The binder, a 65-residue minibinder, covers a face of the HopJ type III effector protein made of several helices and a long, proline-bearing loop. This surface mixes greasy patches with charged side chains and exposed backbone.

Target sequence: MTLNKLTTITNLITQLRSTPDNIEFASVMQVISQFYTYTPTTFSNGLLLNAAGSNEGSCKIFYFAQLHELTELETLNLFGNFYRNDVLENPAGTDHGNIRNFILTGWSGVKFDGLALIRLS

Starting binder: MPNETPAERRERREKESREITKGGSREEKFDYQKYYLALMGIEAQLDIIEAAEEAAEAGKPLPQV

In silico complex, binder last:
């Protein structure tokens, strides 16, 4: 039932702010694909440079979160268990470099070369 | 360690980081993650690059999102 209520952007953000542990990465990808046209876009995140077409989950989430002026913690929770489990439970891990760098430099380190997401009318 | 490969060093650091944060709250784990990245700085970035290169050479890229 809860996942069905993430069919709109407003419902996703409301859930993110009330019950962030229930946010699943796949549900976030579904909401973004439903309401935006995605264009692979180069972006930097601290010391990481992401070529267009690489790390597309991070590209979509960071651009979406920037559009909606989400906090750094709200943005991290959009990664779901990639953040909560893979990253938080293994602090010296080498996977998911974009999540780890965002923890260090946050929004000040994120720059896009173009429009990764354009709202579907 | 004299006989530790780069991959063994990374695995040891991962295990140590898990032990240090075991049983901590989510906020404590987040704070430790930020502290670890700031403290290790360039060395943490080298570990990420090294691991990705080794995985690619083995034909099995690391999980990324």
């Amino acid at each position: 039932m809860t996942l069905n209520k993430l069919t709109t952007i407003t419902n996703l953000i409301t859930q993110l702010r009330s019950t962030p542990d229930n946010i699943e990465f796949a549900s976030v990808m579904q909401v973004i694909s439903q309401f935006y046209t995605y264009t692979p876009t180069t972006f930097s995140n601290g010391l990481l440079l992401n070529a267009a077409g690489s790390n597309e989950g991070s590209c979509k989430i960071f651009y979406f979160a920037q559009l909606h002026e989400l906090t750094e913690l709200e943005t991290l929770n959009l990664f779901g268990n990639f953040y909560r489990n893979d990253v938080l439970e293994n602090p010296a891990g080498t996977d998911h470099g974009n999540i780890r760098n965002f923890i260090l430099t946050g929004w000040s380190g994120v720059k896009f070369d173009g429009l990764a997401l354009i709202r579907l009318s | 360690m004299p006989n530790e490969t780069p991959a063994e060093r990374r695995e040891r650091r991962e295990k140590e980081s898990r032990e240090i944060t075991k049983g901590g709250s989510r906020e404590e784990k987040f704070d430790y993650q930020k502290y670890y990245l700031a403290l290790m700085g360039i060395e943490a970035q080298l570990d990420i690059i090294e691991a990705a290169e080794e995985a690619a050479e083995a034909g099995k890229p690391l999980p990324q999102v």

All structures and binding outcomes here come from computation, and none has been measured. Each candidate makes one or more changes to the running best, initially the starting binder, and is compared with it. Changes are always in the binder.

What happens when R26M, F30Y and Y36L are made together? The candidate is predicted to bind far worse and is set aside. The binder's Arg26 had formed a salt bridge with the target's Asp21, while its Phe30 lay against the target's Leu76, Tyr83 and Ile103, and its Tyr36 against Ala92. Methionine cannot replace that charge pair, but without a reliable bound structure no single change can be blamed.

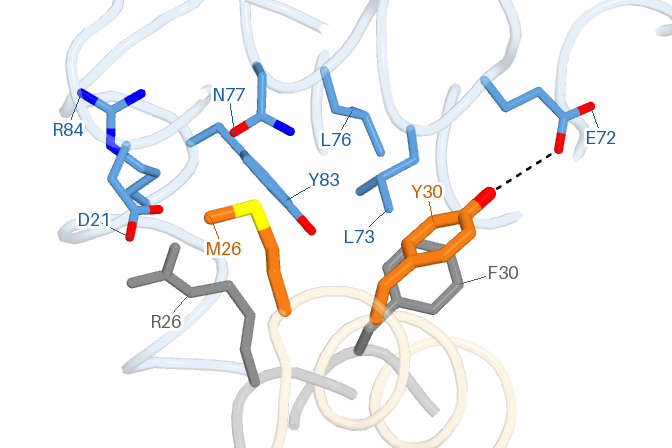
F30Y and R26M near the target's Asp21, Leu76, Tyr83 and Arg84, with old side chains gray, new ones orange and target residues blue. Throughout, dashed lines are the polar contacts of just the one model drawn; the text follows the consensus of the predictions, so the two can differ.

How does I42P fare on its own? It is predicted to bind better and becomes the running best. Neither isoleucine nor proline keeps a lasting hold on the target, so contacts do not explain the gain. Proline often suits the start of a helix, and it may steady the binder's third helix here.

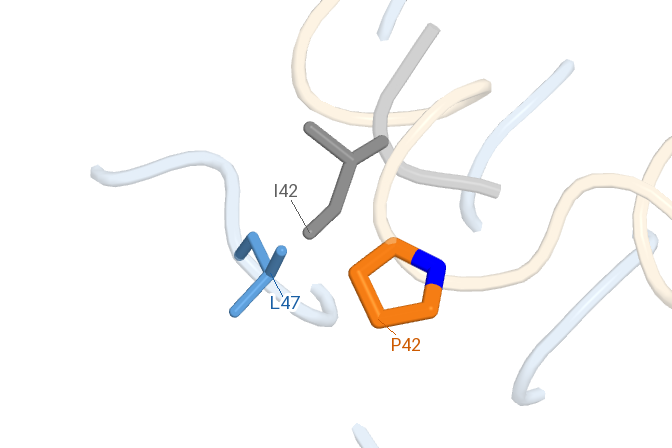
I42P beside the target's Leu47.

What do G24M, Y35G and E57A do as a group? Predicted binding is better, and all three are carried forward. These positions, in a loop and the second and third helices, make no consistent target contact before or after. The binder's Thr21 newly rests on the target's Pro91, suggesting an indirect adjustment that cannot be credited to any one change.

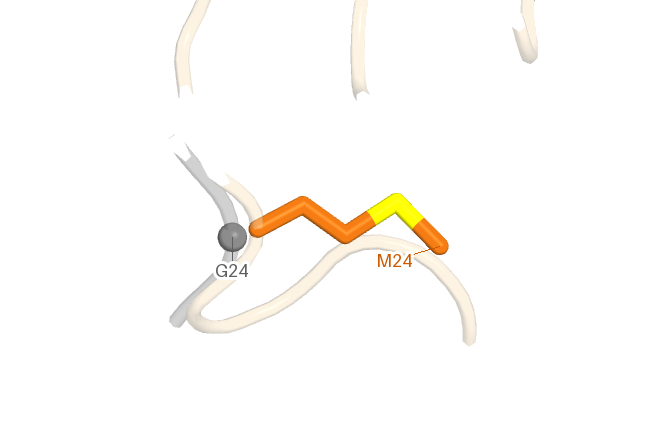
G24M, with no target residue close enough to be drawn.

Where do R26W, F30V and Y32I lead? They lead to far worse predicted binding and are dropped. With no dependable model of the complex, only the old contacts offer clues. Tryptophan cannot pair with the target's Asp21 as arginine did, valine has less reach toward its Leu73, Leu76 and Ile103, and isoleucine offers no ring to its Pro91.

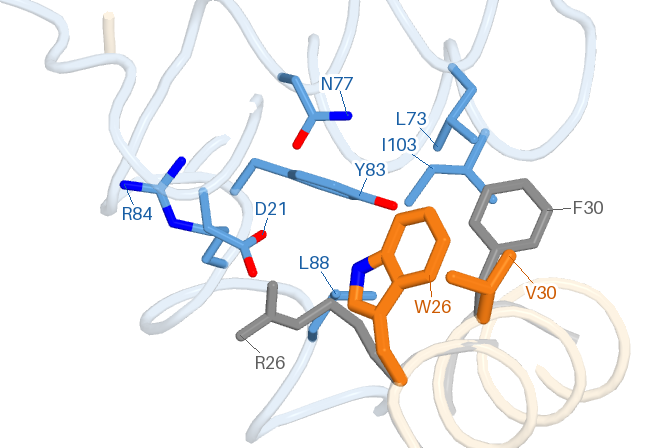
R26W and F30V among the target's Asp21, Leu73, Arg84, Leu88 and Ile103.

What is the effect of Y32R alone? This candidate is predicted to bind far worse, so the binder keeps Tyr32. The tyrosine lay against the target's Pro91, whereas arginine finds no stable partner. The binder's Ser17 also loses its hydrogen bond to the target's Ala92 backbone, and its Thr21 leaves Pro91. Aromatic rings stack well on proline, and this one probably helps seat the neighboring residues on the loop.

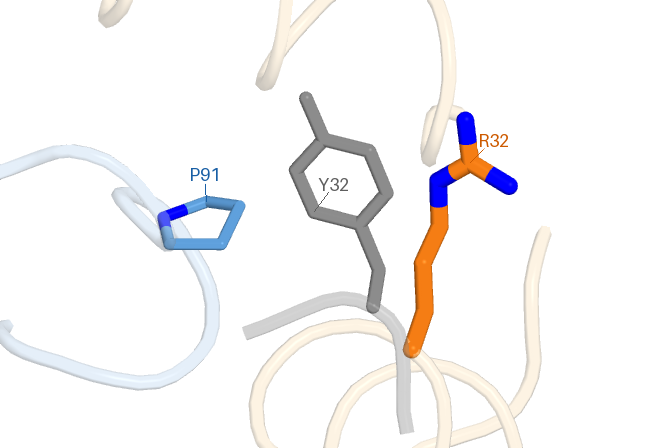
Y32R next to the target's Pro91.

How do E14Q, F30A and P63R compare with the running best? The prediction is about the same, and they are not adopted. The binder's Gln14 adds a hydrogen bond to the target's Asn90, and its Arg63 gains a salt bridge with the target's Asp86 and packing on Phe82. Alanine at 30, however, gives up the target's Leu73, Leu76 and Ile103. Gains and losses may cancel.

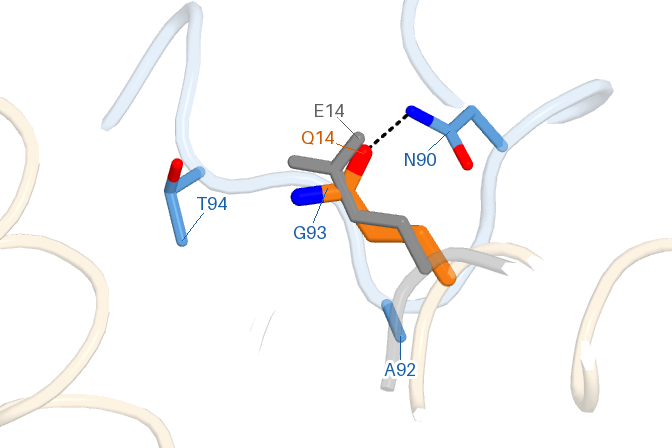
E14Q by the target's Asn90, Ala92, Gly93 and Thr94.

What follows from Y32L, K34L and A38R? The binder is predicted to bind worse, and the running best stands. The new leucines still meet the target's Pro91 and Ile103, respectively, and arginine only grazes its Leu104, as alanine did. A hydrogen bond to the target's Asn90 passes from the binder's Arg18 to its Ser17. Such similar contacts leave the decline unexplained.

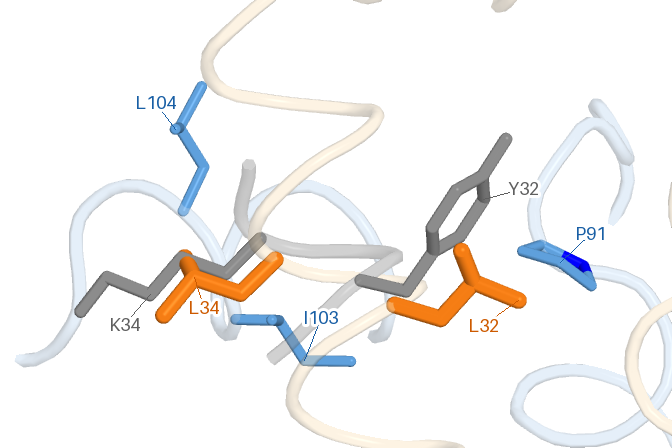
K34L and Y32L with the target's Pro91, Ile103 and Leu104.

What if Y32R is joined by R13Q and Q64S? Again the predicted binding is far worse, and nothing is kept. Position 13 hardly engages the target either way, and position 64 trades a hydrogen bond to the target's Gly97 backbone for one to Asn55. Arginine at 32 once more abandons the target's Pro91, with nearby loop contacts going too. Given its effect alone, Y32R is probably the main cause.

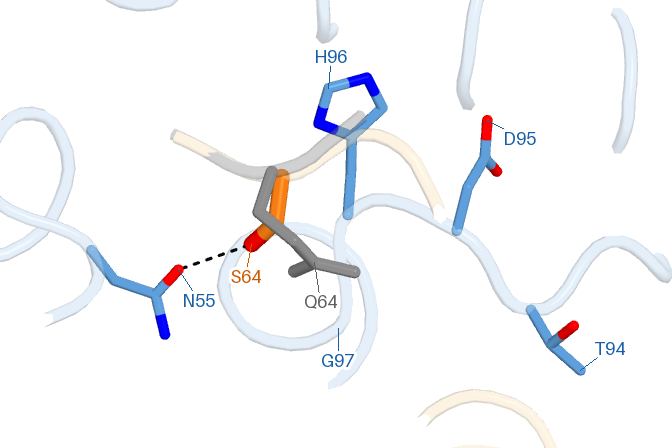
Q64S near the target's Asn55, His96 and Gly97.

How does the pair F30L and E50Q perform? It is predicted to bind better and gives the new running best. The binder's Leu30 retains the target's Leu76 and Ile103 and exchanges Leu73 for Leu88, so a branched side chain seems to fit this hydrophobic patch. Position 50 stays clear of the target, though removing its charge could also contribute.

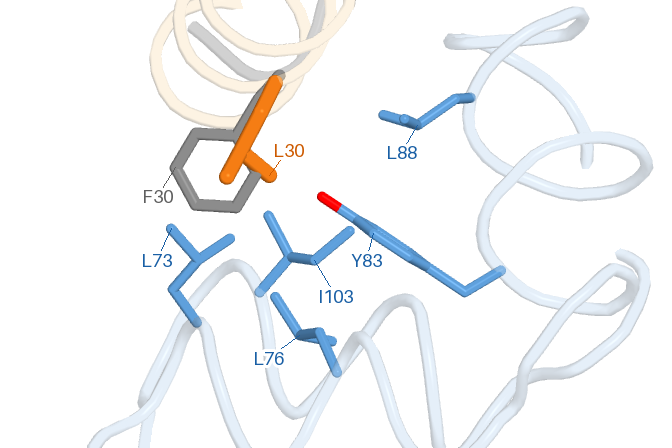
F30L among the target's Leu73, Leu76, Tyr83, Leu88 and Ile103.

What comes of combining S17L, A38K and G41I? Binding is predicted to be far worse, and the set is discarded. The binder's Ser17 had donated a hydrogen bond to the target's Ala92 backbone, which a leucine side chain cannot do, and positions 38 and 41 had only brushed the target's Leu104. No trustworthy bound arrangement emerges to show which change matters.

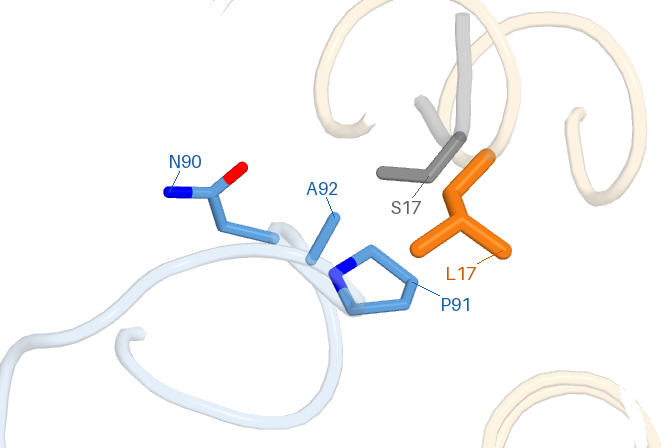
S17L, laid onto the earlier design's pose, by the target's Asn90, Pro91 and Ala92.

What about E14L, Y32F and V65I? This trio is predicted to bind worse and is not retained. Leucine at 14 loses glutamate's hydrogen bond to the target's Asn90, along with packing on Ala92 and Gly93. The binder's Phe32 stays on the target's Pro91, and its Ile65 extends to the target's His96 and Ile99. The lost polar contact may matter, but none of the changes is isolated.

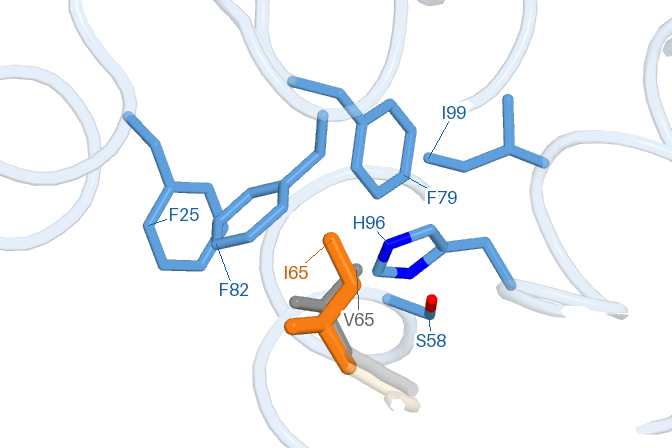
V65I among the target's Phe25, Ser58, Phe79, Phe82, His96 and Ile99.

How does the binder respond to E14R, P63T and V65R? Its predicted binding is worse, leaving the running best in place. Arginine at 14 preserves the hydrogen bond to the target's Asn90, but threonine at 63 loses the backbone pairing with His96. The binder's Val65 had nestled among the target's Phe25, Phe79 and Phe82, and arginine misses Phe79. A charge is plausibly a poor match for that aromatic pocket.

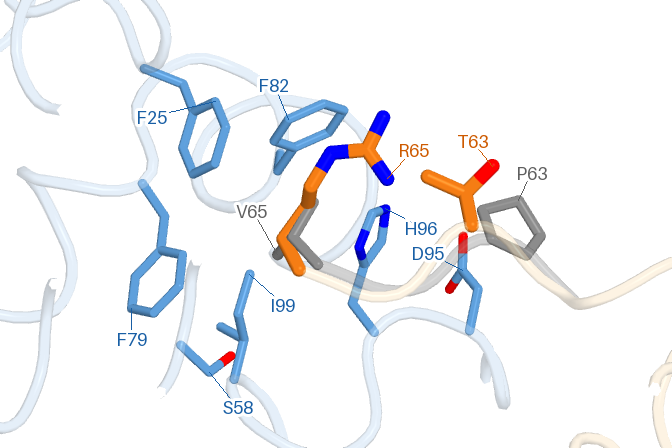
V65R and P63T near the target's Phe25, Phe79, Phe82, Asp95 and His96.

What do S17L and A38K do without G41I? The pair is predicted to bind worse and is left behind. The binder's Leu17 lies on the target's Pro91 and Ala92 without serine's hydrogen bond, and its Lys38 leans on the target's Leu104. Meanwhile the binder's Glu14 lets go of the target's Asn90 and Gly93, so the added packing may not repay a looser grip on the loop.

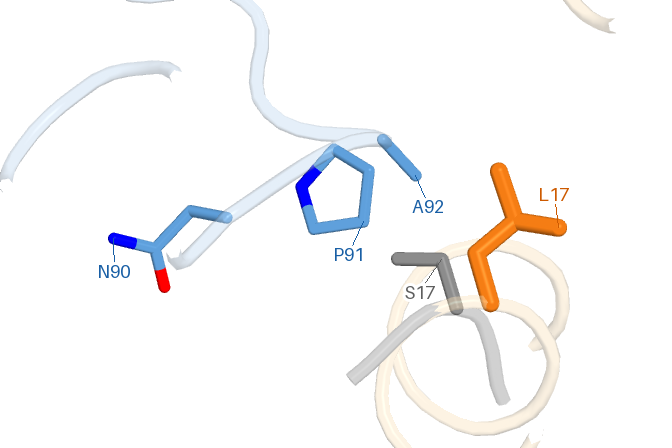
S17L against the target's Asn90, Pro91 and Ala92.

What results from S17D, R26L and L37M? The candidate is predicted to bind far worse and goes no further. Leucine at 26 still packs against the target's Arg84 and Leu88 but forfeits the Asp21 salt bridge. Aspartate at 17 loses the bond to the target's Ala92 backbone, and methionine at 37 keeps Leu104 but not Ile103. Losing Arg26 is a recurring suspect, though always in company.

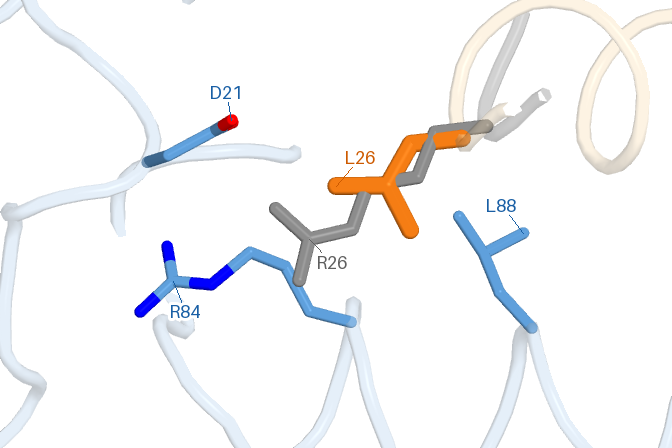
R26L with the target's Asp21, Arg84 and Leu88.

How do G41M, L46A and L62V turn out? Predicted binding is worse, so they are passed over. Methionine at 41 reaches the target's Leu104, and valine at 62 stays on Asp95. Alanine at 46 falls short of the target's Leu47, however, and the binder's Ala51 comes off the target's Thr94. Weaker packing along the binder's third helix may account for the result.

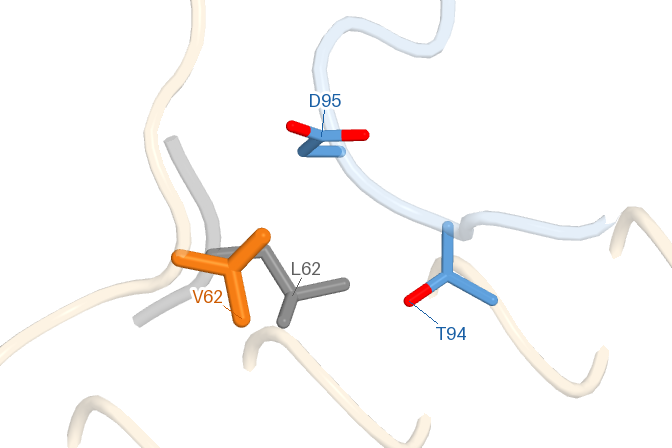
L62V beside the target's Thr94 and Asp95.

And what of A38K with G41I, leaving out S17L? They are predicted to bind far worse and are not taken up. The binder's Ile41 packs against the target's Leu104, its Lys38 only skims that residue, and its Leu62 leaves the target's Asp95. These small shifts hardly explain so large a drop, but every candidate carrying A38K has now scored a worse prediction.

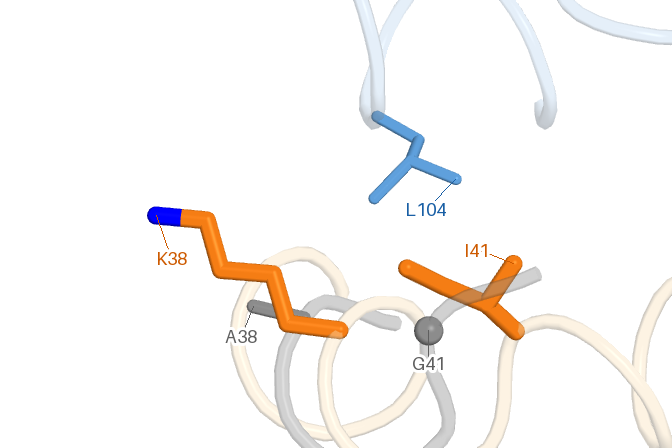
G41I and A38K around the target's Leu104.

What happens when S17L and G41I are combined with M40F? This candidate is predicted to bind better and becomes the running best. The binder's Leu17 rests on the target's Pro91 and its Ile41 on Leu104, while Phe40 makes no regular target contact. The binder's Glu14 moves its hydrogen bond from the target's Asn90 to the Ala92 backbone, perhaps standing in for serine. Since S17L and G41I fared badly alongside A38K, either lysine is the liability, Phe40 helps indirectly, or both.

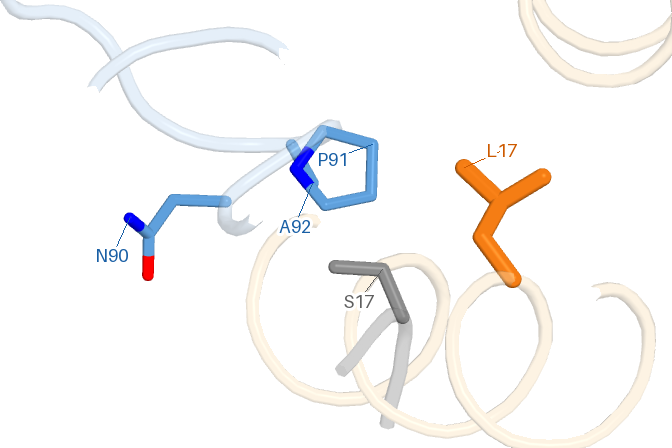
S17L near the target's Asn90, Pro91 and Ala92.

What does V65F do by itself? It is predicted to bind worse, so valine stays. Phenylalanine still meets the target's Phe25, Phe79 and Phe82 and adds Ile99, but its backbone bonds move from Gly57 and Ser58 to His96, Asn98 and Ile99. The binder's Leu62 also leaves the target's Thr94 and Asp95. The larger ring appears to displace the binder's tail.

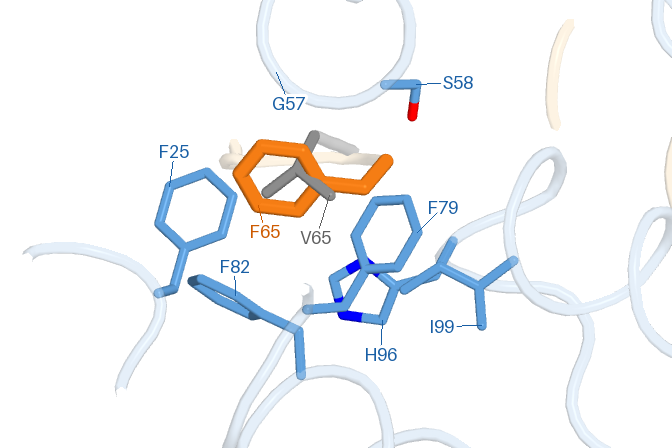
V65F among the target's Phe25, Gly57, Ser58, Phe79, Phe82 and Ile99.

How do R26F and I48E fare? They are predicted to bind far worse and are dropped. Phenylalanine cannot keep the salt bridge to the target's Asp21, and glutamate replaces an isoleucine that lay along its Arg100. The complex cannot be placed with confidence, so any new charge pair is speculative and the two effects cannot be separated.

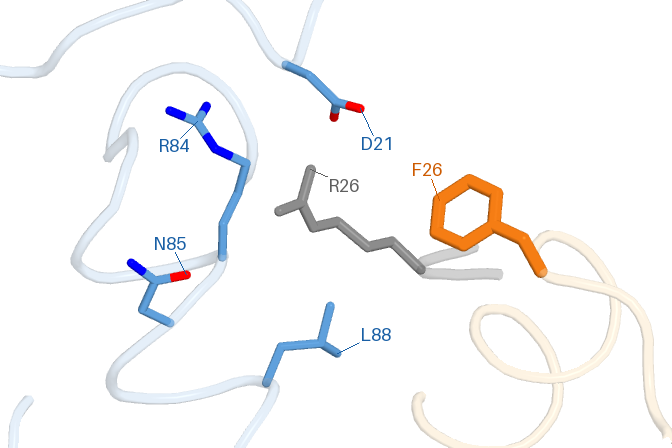
R26F, laid onto the earlier design's pose, near the target's Asp21, Arg84, Asn85 and Leu88.

The best design overall carries S17L, G24M, F30L, Y35G, M40F, G41I, I42P, E50Q and E57A. It is predicted to bind far better than the starting binder, with a confidently modelled interface.

Final binder: MPNETPAERRERREKELREITKGMSREEKLDYQKGYLALFIPEAQLDIIQAAEEAAAAGKPLPQV

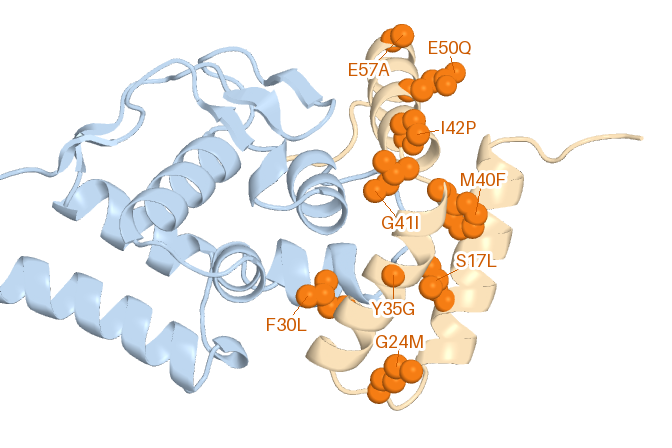
The whole final complex, with the target pale blue, the binder pale orange and side chains that differ from the start as orange spheres.

The predictions favor a binder that keeps arginine at 26 opposite the target's Asp21, despite the like charge of nearby Arg84. Every replacement fared far worse, although none was tried alone. They also favor hydrophobic side chains on the target's helices: leucine at 30 against Leu76 and Ile103, and leucine at 37 and isoleucine at 41 against Leu104. A compact valine at 65 suits the pocket of Phe25, Phe79 and Phe82, with the binder's tail bonding to the target's backbone.

At the target's Pro91 loop, the models favor hydrogen bonding from the binder's Glu14, Arg18 and Gln33, and accept leucine at 17 when accompanied by Phe40 and Ile41. Tyrosine is worth keeping at 32, even though it is not among the final model's main contacts, and proline at 42 helps without a steady contact of its own. The clearest things to avoid are arginine at 32 and phenylalanine at 65. On less direct evidence, the predictions also discourage losing the charge at 26, placing a long basic side chain at 38 and putting a charge at 65.